A binder to this site on polynucleotide kinase faced a mixed chemical problem. Flexible, positively charged lysines lay among prolines, an alanine and a phenylalanine, on a surface built from helices and loops. Covering such a surface means shielding its nonpolar groups from water while leaving its charges and polar backbone either solvated or paired. Every structure here was computed, and every verdict on binding came from a prediction about the interface, with nothing measured.

The target sequence was: MGWIGVDLDGTLAQYKSGQGSAIGKPVPQMAKRVTTWCKEKKEVRIFTARAETLKGRRDVERWLKDNGFPALVVTNIKDSDMSELWDDKAIRVVKNSGQPCKGCAGNSQFHHTESQSFLTNC

The starting binder was a nanobody (VHH): EVQLVESGGGLVQAGGSLRLSCAASGFTFSGSTMGWYRQAPGKQRVVVASILNPWYIEYPDSVKGRFTISRDNAKNTVYLQMNSLKPEDTAVYYCAKELLGTDGRVDHWGQGTQVTVSS

Residues are numbered sequentially along each chain, without an antibody scheme, and all changes were to the binder. In its CDR1 loop, S30 hydrogen-bonded to the backbone of target K65, and T33 to target K39. In CDR2, L52 lay against target K39 and P70, N53 hydrogen-bonded to target T35 and the G68 backbone, W55 nestled among target P26, A31, K32 and F69, and Y56 rested on target T35 and K39. From CDR3, L100 reached target P70. Each trial altered the working design, meaning the best up to that point, and was compared with it.

Trial 1 combined L52W and W55F in CDR2 and gave a far poorer predicted binder. The model no longer placed the nanobody with confidence, so no new contacts could be read. A bulky ring at 52 may have crowded target K39 and P70, while a smaller ring at 55 may have covered less of the patch around target F69. The trial did not separate these effects.

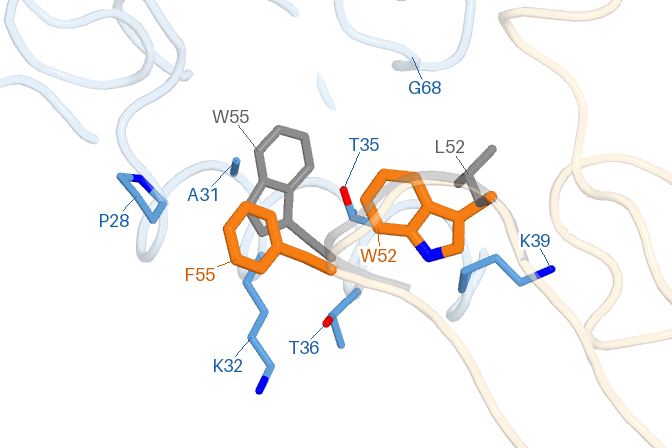
L52W and W55F near target A31, K32, T35 and K39, with the variant laid onto the earlier pose, old side chains in gray, new ones in orange and target residues in blue. Here and below, any dashes link polar atoms that lie close in one sampled model; only those that persist from model to model count as bonds in the text.

In trial 2, G31I in CDR1 and G101E in CDR3 made predicted binding far weaker. Binder G31 had only grazed target G68, F69 and P70, and G101 had brushed target C38 and K41. The variant had no reliable placement. Glycine permits close approaches and unusual backbone angles, so either new side chain could have obstructed the fit or bent its loop.

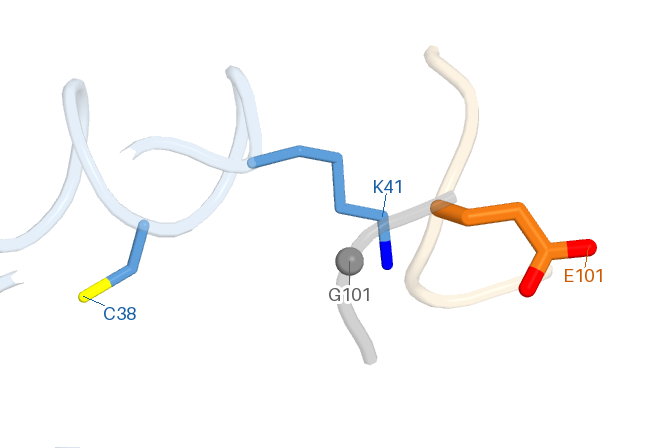
G101E beside target C38 and K41.

With E98D and L100A, both in CDR3, trial 3 produced a poorer predicted binder. E98 had lightly touched target K39, and L100 had leaned on target P70. Shortening them plausibly drew an acid away from the lysine and uncovered the proline, though the resulting complex was too uncertain to confirm either idea.

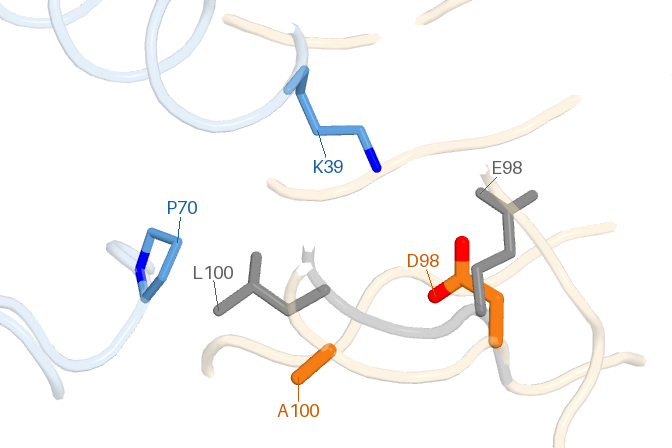
E98D and L100A with target K39 and P70.

Trial 4 made the single CDR3 change T102D, and predicted binding was stronger. The threonine had only skimmed target K39 and K41, whereas the aspartate formed a hydrogen bond from its backbone to that of target K39. Since that bond did not use the side chain, the aspartate may have helped through the loop's shape or a general attraction to the nearby lysines. T102D entered the working design.

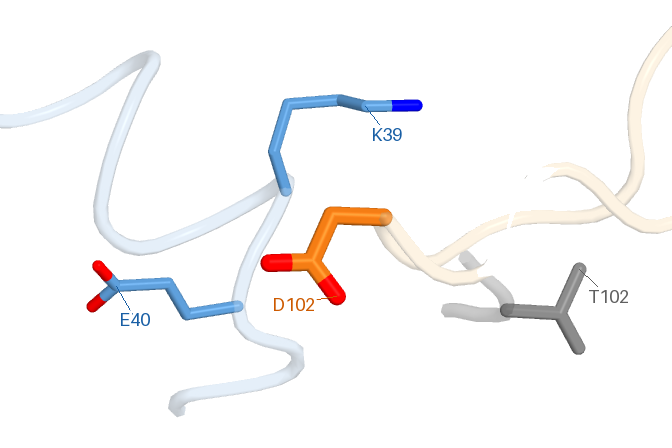
T102D near target K39 and E40, with the old binder laid onto the new pose.

Trial 5 paired W55F with D102R and yielded a much poorer predicted binder. Neither the tryptophan's packing nor the backbone bond to target K39 had a counterpart that could be trusted in the new model. Arginine put a positive charge near target lysines, which could be unfavorable, but its effect was entangled with that of W55F.

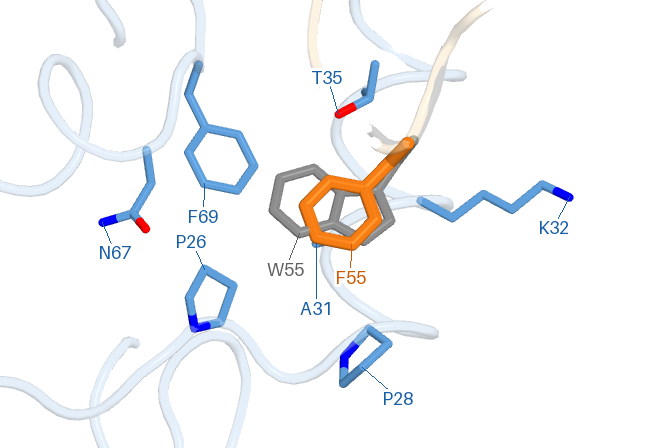
W55F among target P26, A31, K32 and F69.

W55F and D102K, in trial 6, also left predicted binding far weaker, again without a dependable arrangement of the two chains. Lysine reversed the charge beside target K39 just as arginine had. Because both trials included W55F, neither established that a positive charge at 102 was itself harmful.

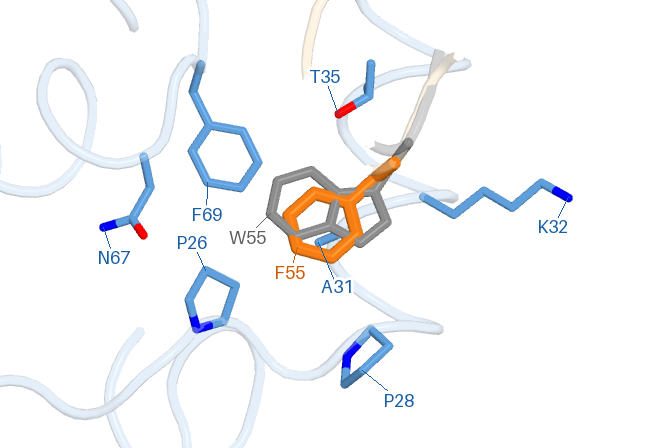
W55F with target P26, P28, T35 and F69.

Trial 7 introduced Y56W and L100F, and the result was a poorer predicted binder. W56 lay against target T35 and K39, as the tyrosine had. L100, which in the working design only brushed target C38 and K41, gave way to a phenylalanine resting on target P70. Both larger rings found partners, so the contacts did not explain the decline.

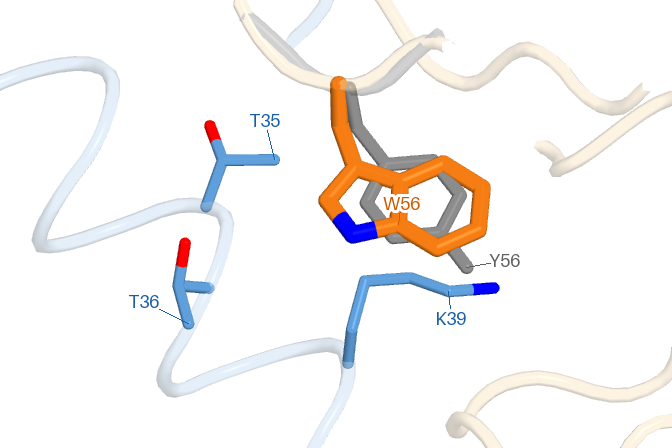
Y56W beside target T35, T36 and K39.

Trial 8 tested W55F alone, and predicted binding was far weaker. The tryptophan had spanned target P26, A31, K32 and F69, and with phenylalanine the binder had no well-defined position. The larger indole ring probably bridged this patch, including the hydrocarbon stem of the lysine, in a way that a single ring could not. This change was sufficient to account for the large losses in trials 5 and 6, leaving the charge question at 102 open.

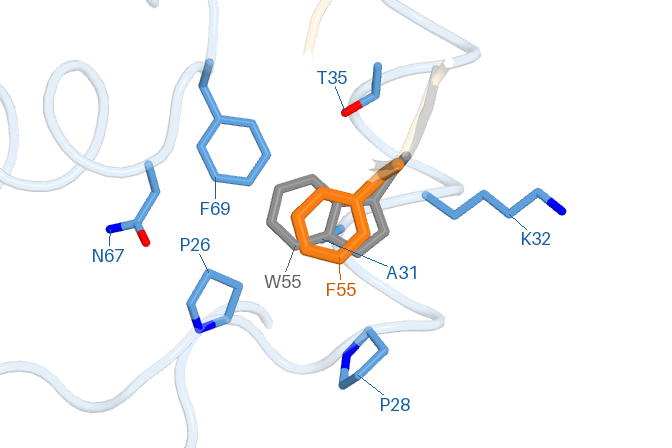
W55F facing target P26, A31, K32 and F69.

In trial 9, T33E in CDR1 and P54I in CDR2 gave a better predicted binder. Where the threonine had hydrogen-bonded to target K39, the glutamate lay along that lysine and formed a salt bridge with it. Position 54 made no lasting target contact before or after. The closer engagement of the lysine was a plausible cause, although replacing proline could also have adjusted the CDR2 backbone. Both changes joined T102D in the working design.

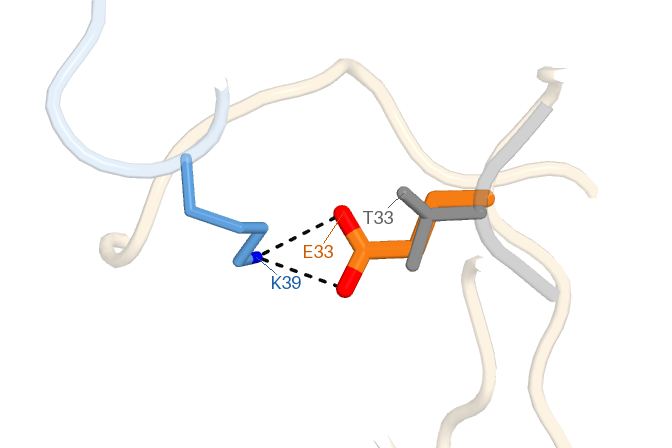
T33E next to target K39.

Trial 10 brought together N53L and W55F, which weakened predicted binding greatly. N53 had hydrogen-bonded to target T35 and the backbone of target G68, a role that a leucine side chain cannot fill. The variant could not be positioned reliably, but the same had happened with W55F alone, so the cost of N53L remained unknown.

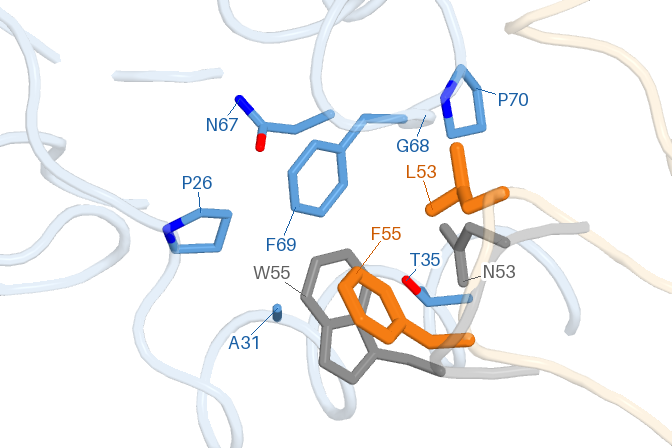
N53L and W55F near target T35, G68 and F69, with the variant laid onto the earlier pose.

The CDR3 changes G101T and D103N made trial 11 a poorer predicted binder. In the working design, the backbone of G101 hydrogen-bonded to target K39, while the threonine instead leaned on target K41. D103 had been in light contact with that same K41, and the asparagine had no steady partner. Losing the backbone bond, the negative charge or both may have outweighed the new packing.

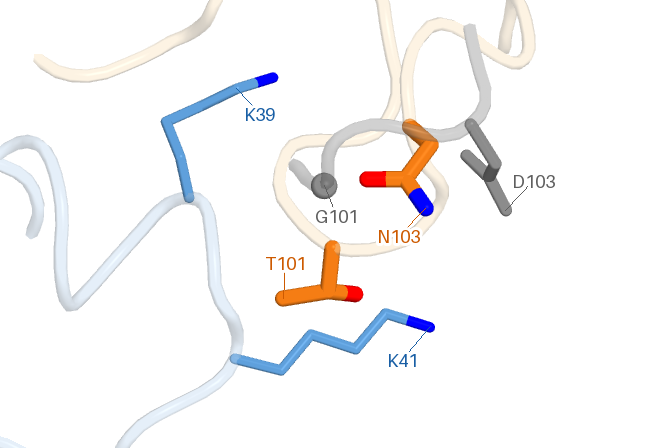
G101T and D103N with target K39 and K41.

Trial 12 carried only G31Y, and predicted binding fell sharply. The glycine had sat just against the target loop of G68, F69 and P70, and the tyrosine variant gave no trustworthy complex. Its sparse contacts evidently did not make this position free to change. There was probably little room for a side chain, or CDR1 needed a conformation that favors glycine, and either reading also fitted G31I in trial 2.

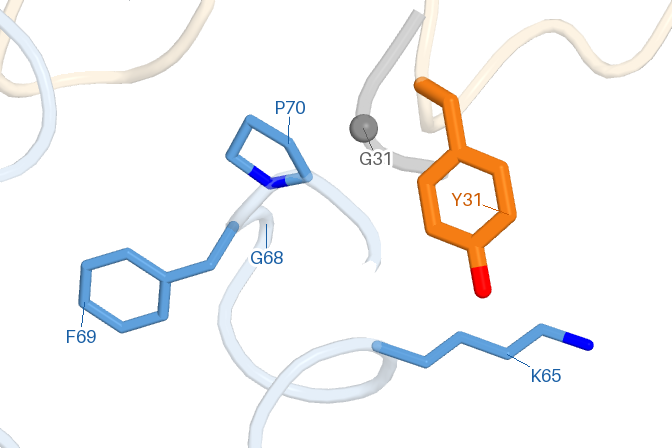
G31Y beside target K65, G68, F69 and P70.

S30L and G31T, neighbors in CDR1, produced a far poorer predicted binder in trial 13. The new contacts were unreadable because the placement was uncertain. Leucine lacked the serine hydroxyl, the likely means of bonding to the target K65 backbone, and threonine added a branched side chain near the target loop around F69. The outcome agreed with a need for glycine at 31 without isolating either change.

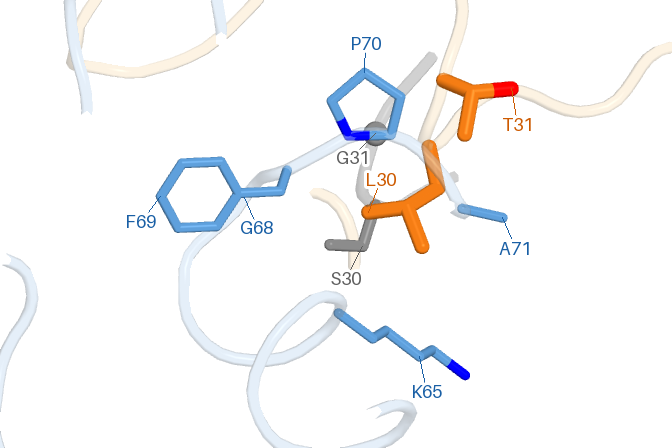
S30L and G31T near target K65, G68, F69 and P70.

For trial 14, the changes were W55F and G101R, and predicted binding was much weaker. No credible complex emerged in which to follow the packing at 55 or the backbone bond from 101 to target K39. Arginine might have been repelled by the target lysines, but W55F already offered a sufficient explanation.

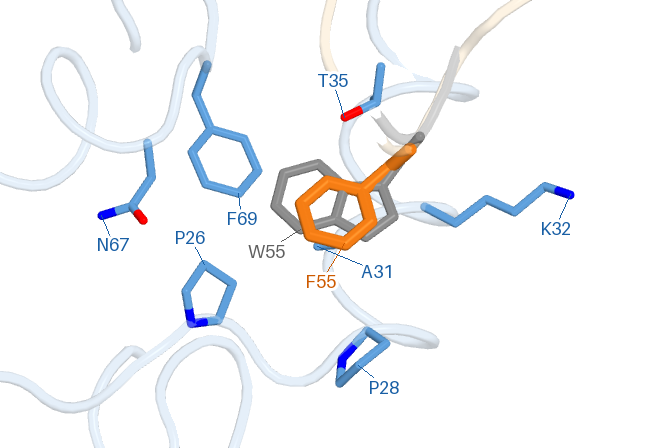
W55F surrounded by target P26, A31, K32, T35 and F69.

Trial 15 combined E33L with D102S and was a better predicted binder. Leucine gave up the salt bridge but stayed against target K39, presumably along its hydrocarbon stem. D102 by then only grazed that lysine, and serine did likewise. Elsewhere, binder N53 and W55 gained packing against target T35, G101 gained a hydrogen bond joining its backbone to that of target K39, and L52 lost its contact with the lysine. This suggested that a resettling of the interface more than repaid the lost charge pair, although neither change could be credited alone. Both were kept in the working design.

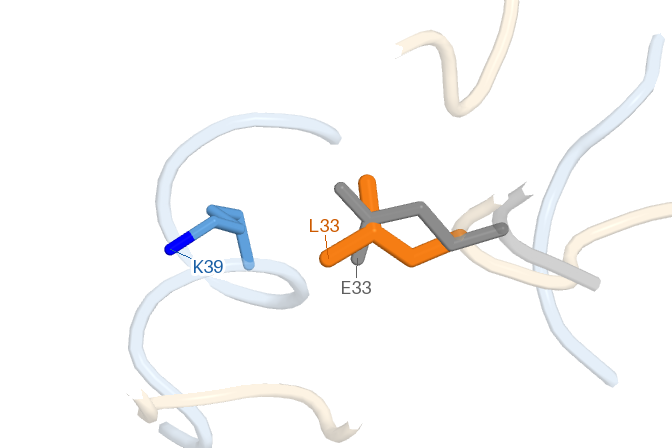
E33L alongside target K39.

In trial 16, W55M and Y56Q left predicted binding far weaker. W55 had been covering target P26, A31, K32, T35 and F69, with Y56 against target K39, and without them the model could not settle on a placement. Flexible chains were probably poor substitutes for broad, rigid rings, in line with the earlier sensitivity of position 55.

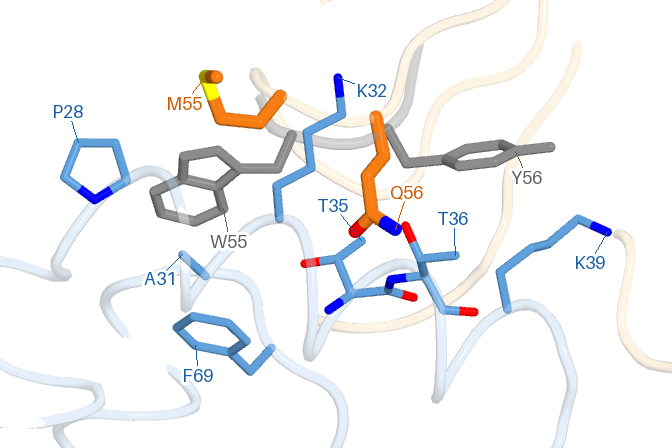
W55M and Y56Q near target A31, K32, T35 and K39, with the variant laid onto the earlier pose.

Trial 17 made the changes Y56F and L100I and gave a poorer predicted binder. F56 kept the tyrosine's contact with target K39 and added target T35. I100 pressed against target K39, where leucine had only skimmed target C38, K39 and K41. These contacts did not account for the loss, though the missing hydroxyl or the altered branching may have mattered.

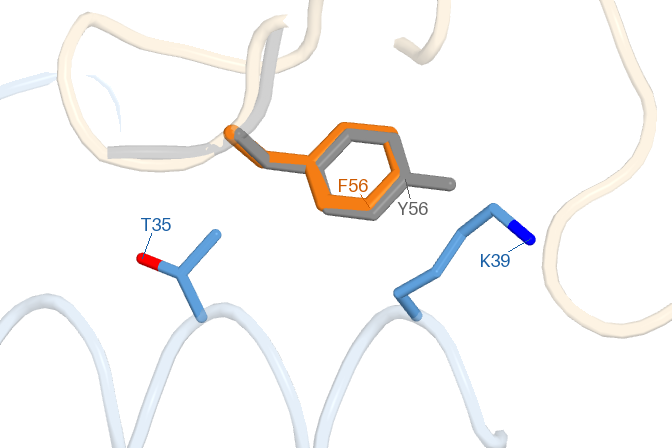
Y56F with target T35 and K39.

The best design overall came from trial 15. It differed from the start by T33L, P54I and T102S, had a confidently modelled interface, and was a far better predicted binder.

Its sequence was: EVQLVESGGGLVQAGGSLRLSCAASGFTFSGSLMGWYRQAPGKQRVVVASILNIWYIEYPDSVKGRFTISRDNAKNTVYLQMNSLKPEDTAVYYCAKELLGSDGRVDHWGQGTQVTVSS

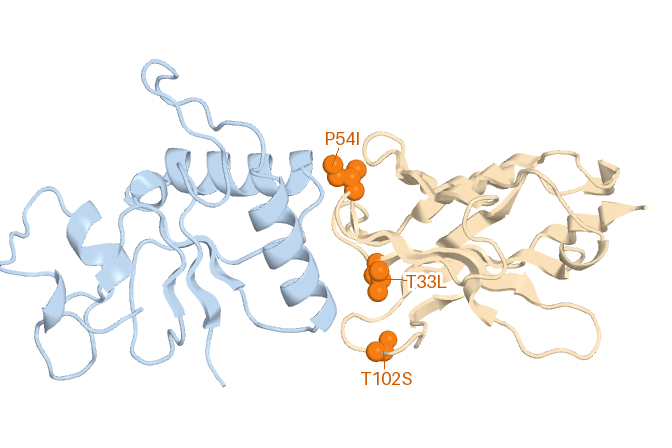
The whole final complex, with the target in pale blue, the binder in pale orange and the side chains changed by T33L, P54I and T102S as orange spheres.

The predictions most clearly favored tryptophan at binder position 55, spread over target P26, A31, K32, T35 and F69, and glycine at 31, beside the target loop from G68 to P70. A single change at either position was enough for a large predicted loss. Around them, the best design used the small polar S30 to bond to the target K65 backbone, the amide of N53 to link target T35 with the G68 backbone, and the aliphatic L52 to cover target T35 and P70. Support for those choices rested mainly on the modelled contacts, since each was changed only alongside position 31 or 55.

Target K39 was the other focus of the interface. There the predictions favored enclosing the lysine, with leucine at binder position 33 and tyrosine at 56 against it and glycine at 101 bonded to its backbone. A salt bridge was dispensable. Binder I54 and S102 belonged to the favored combination, though their separate contributions were unknown, and no variant that replaced L100 improved predicted binding. The results argued against shrinking W55 or adding bulk at G31 and, less firmly, against replacing G101 or Y56 or removing the polar groups at 30 and 53. Extra packing at 56 or 100 was not in itself a sign of stronger predicted binding.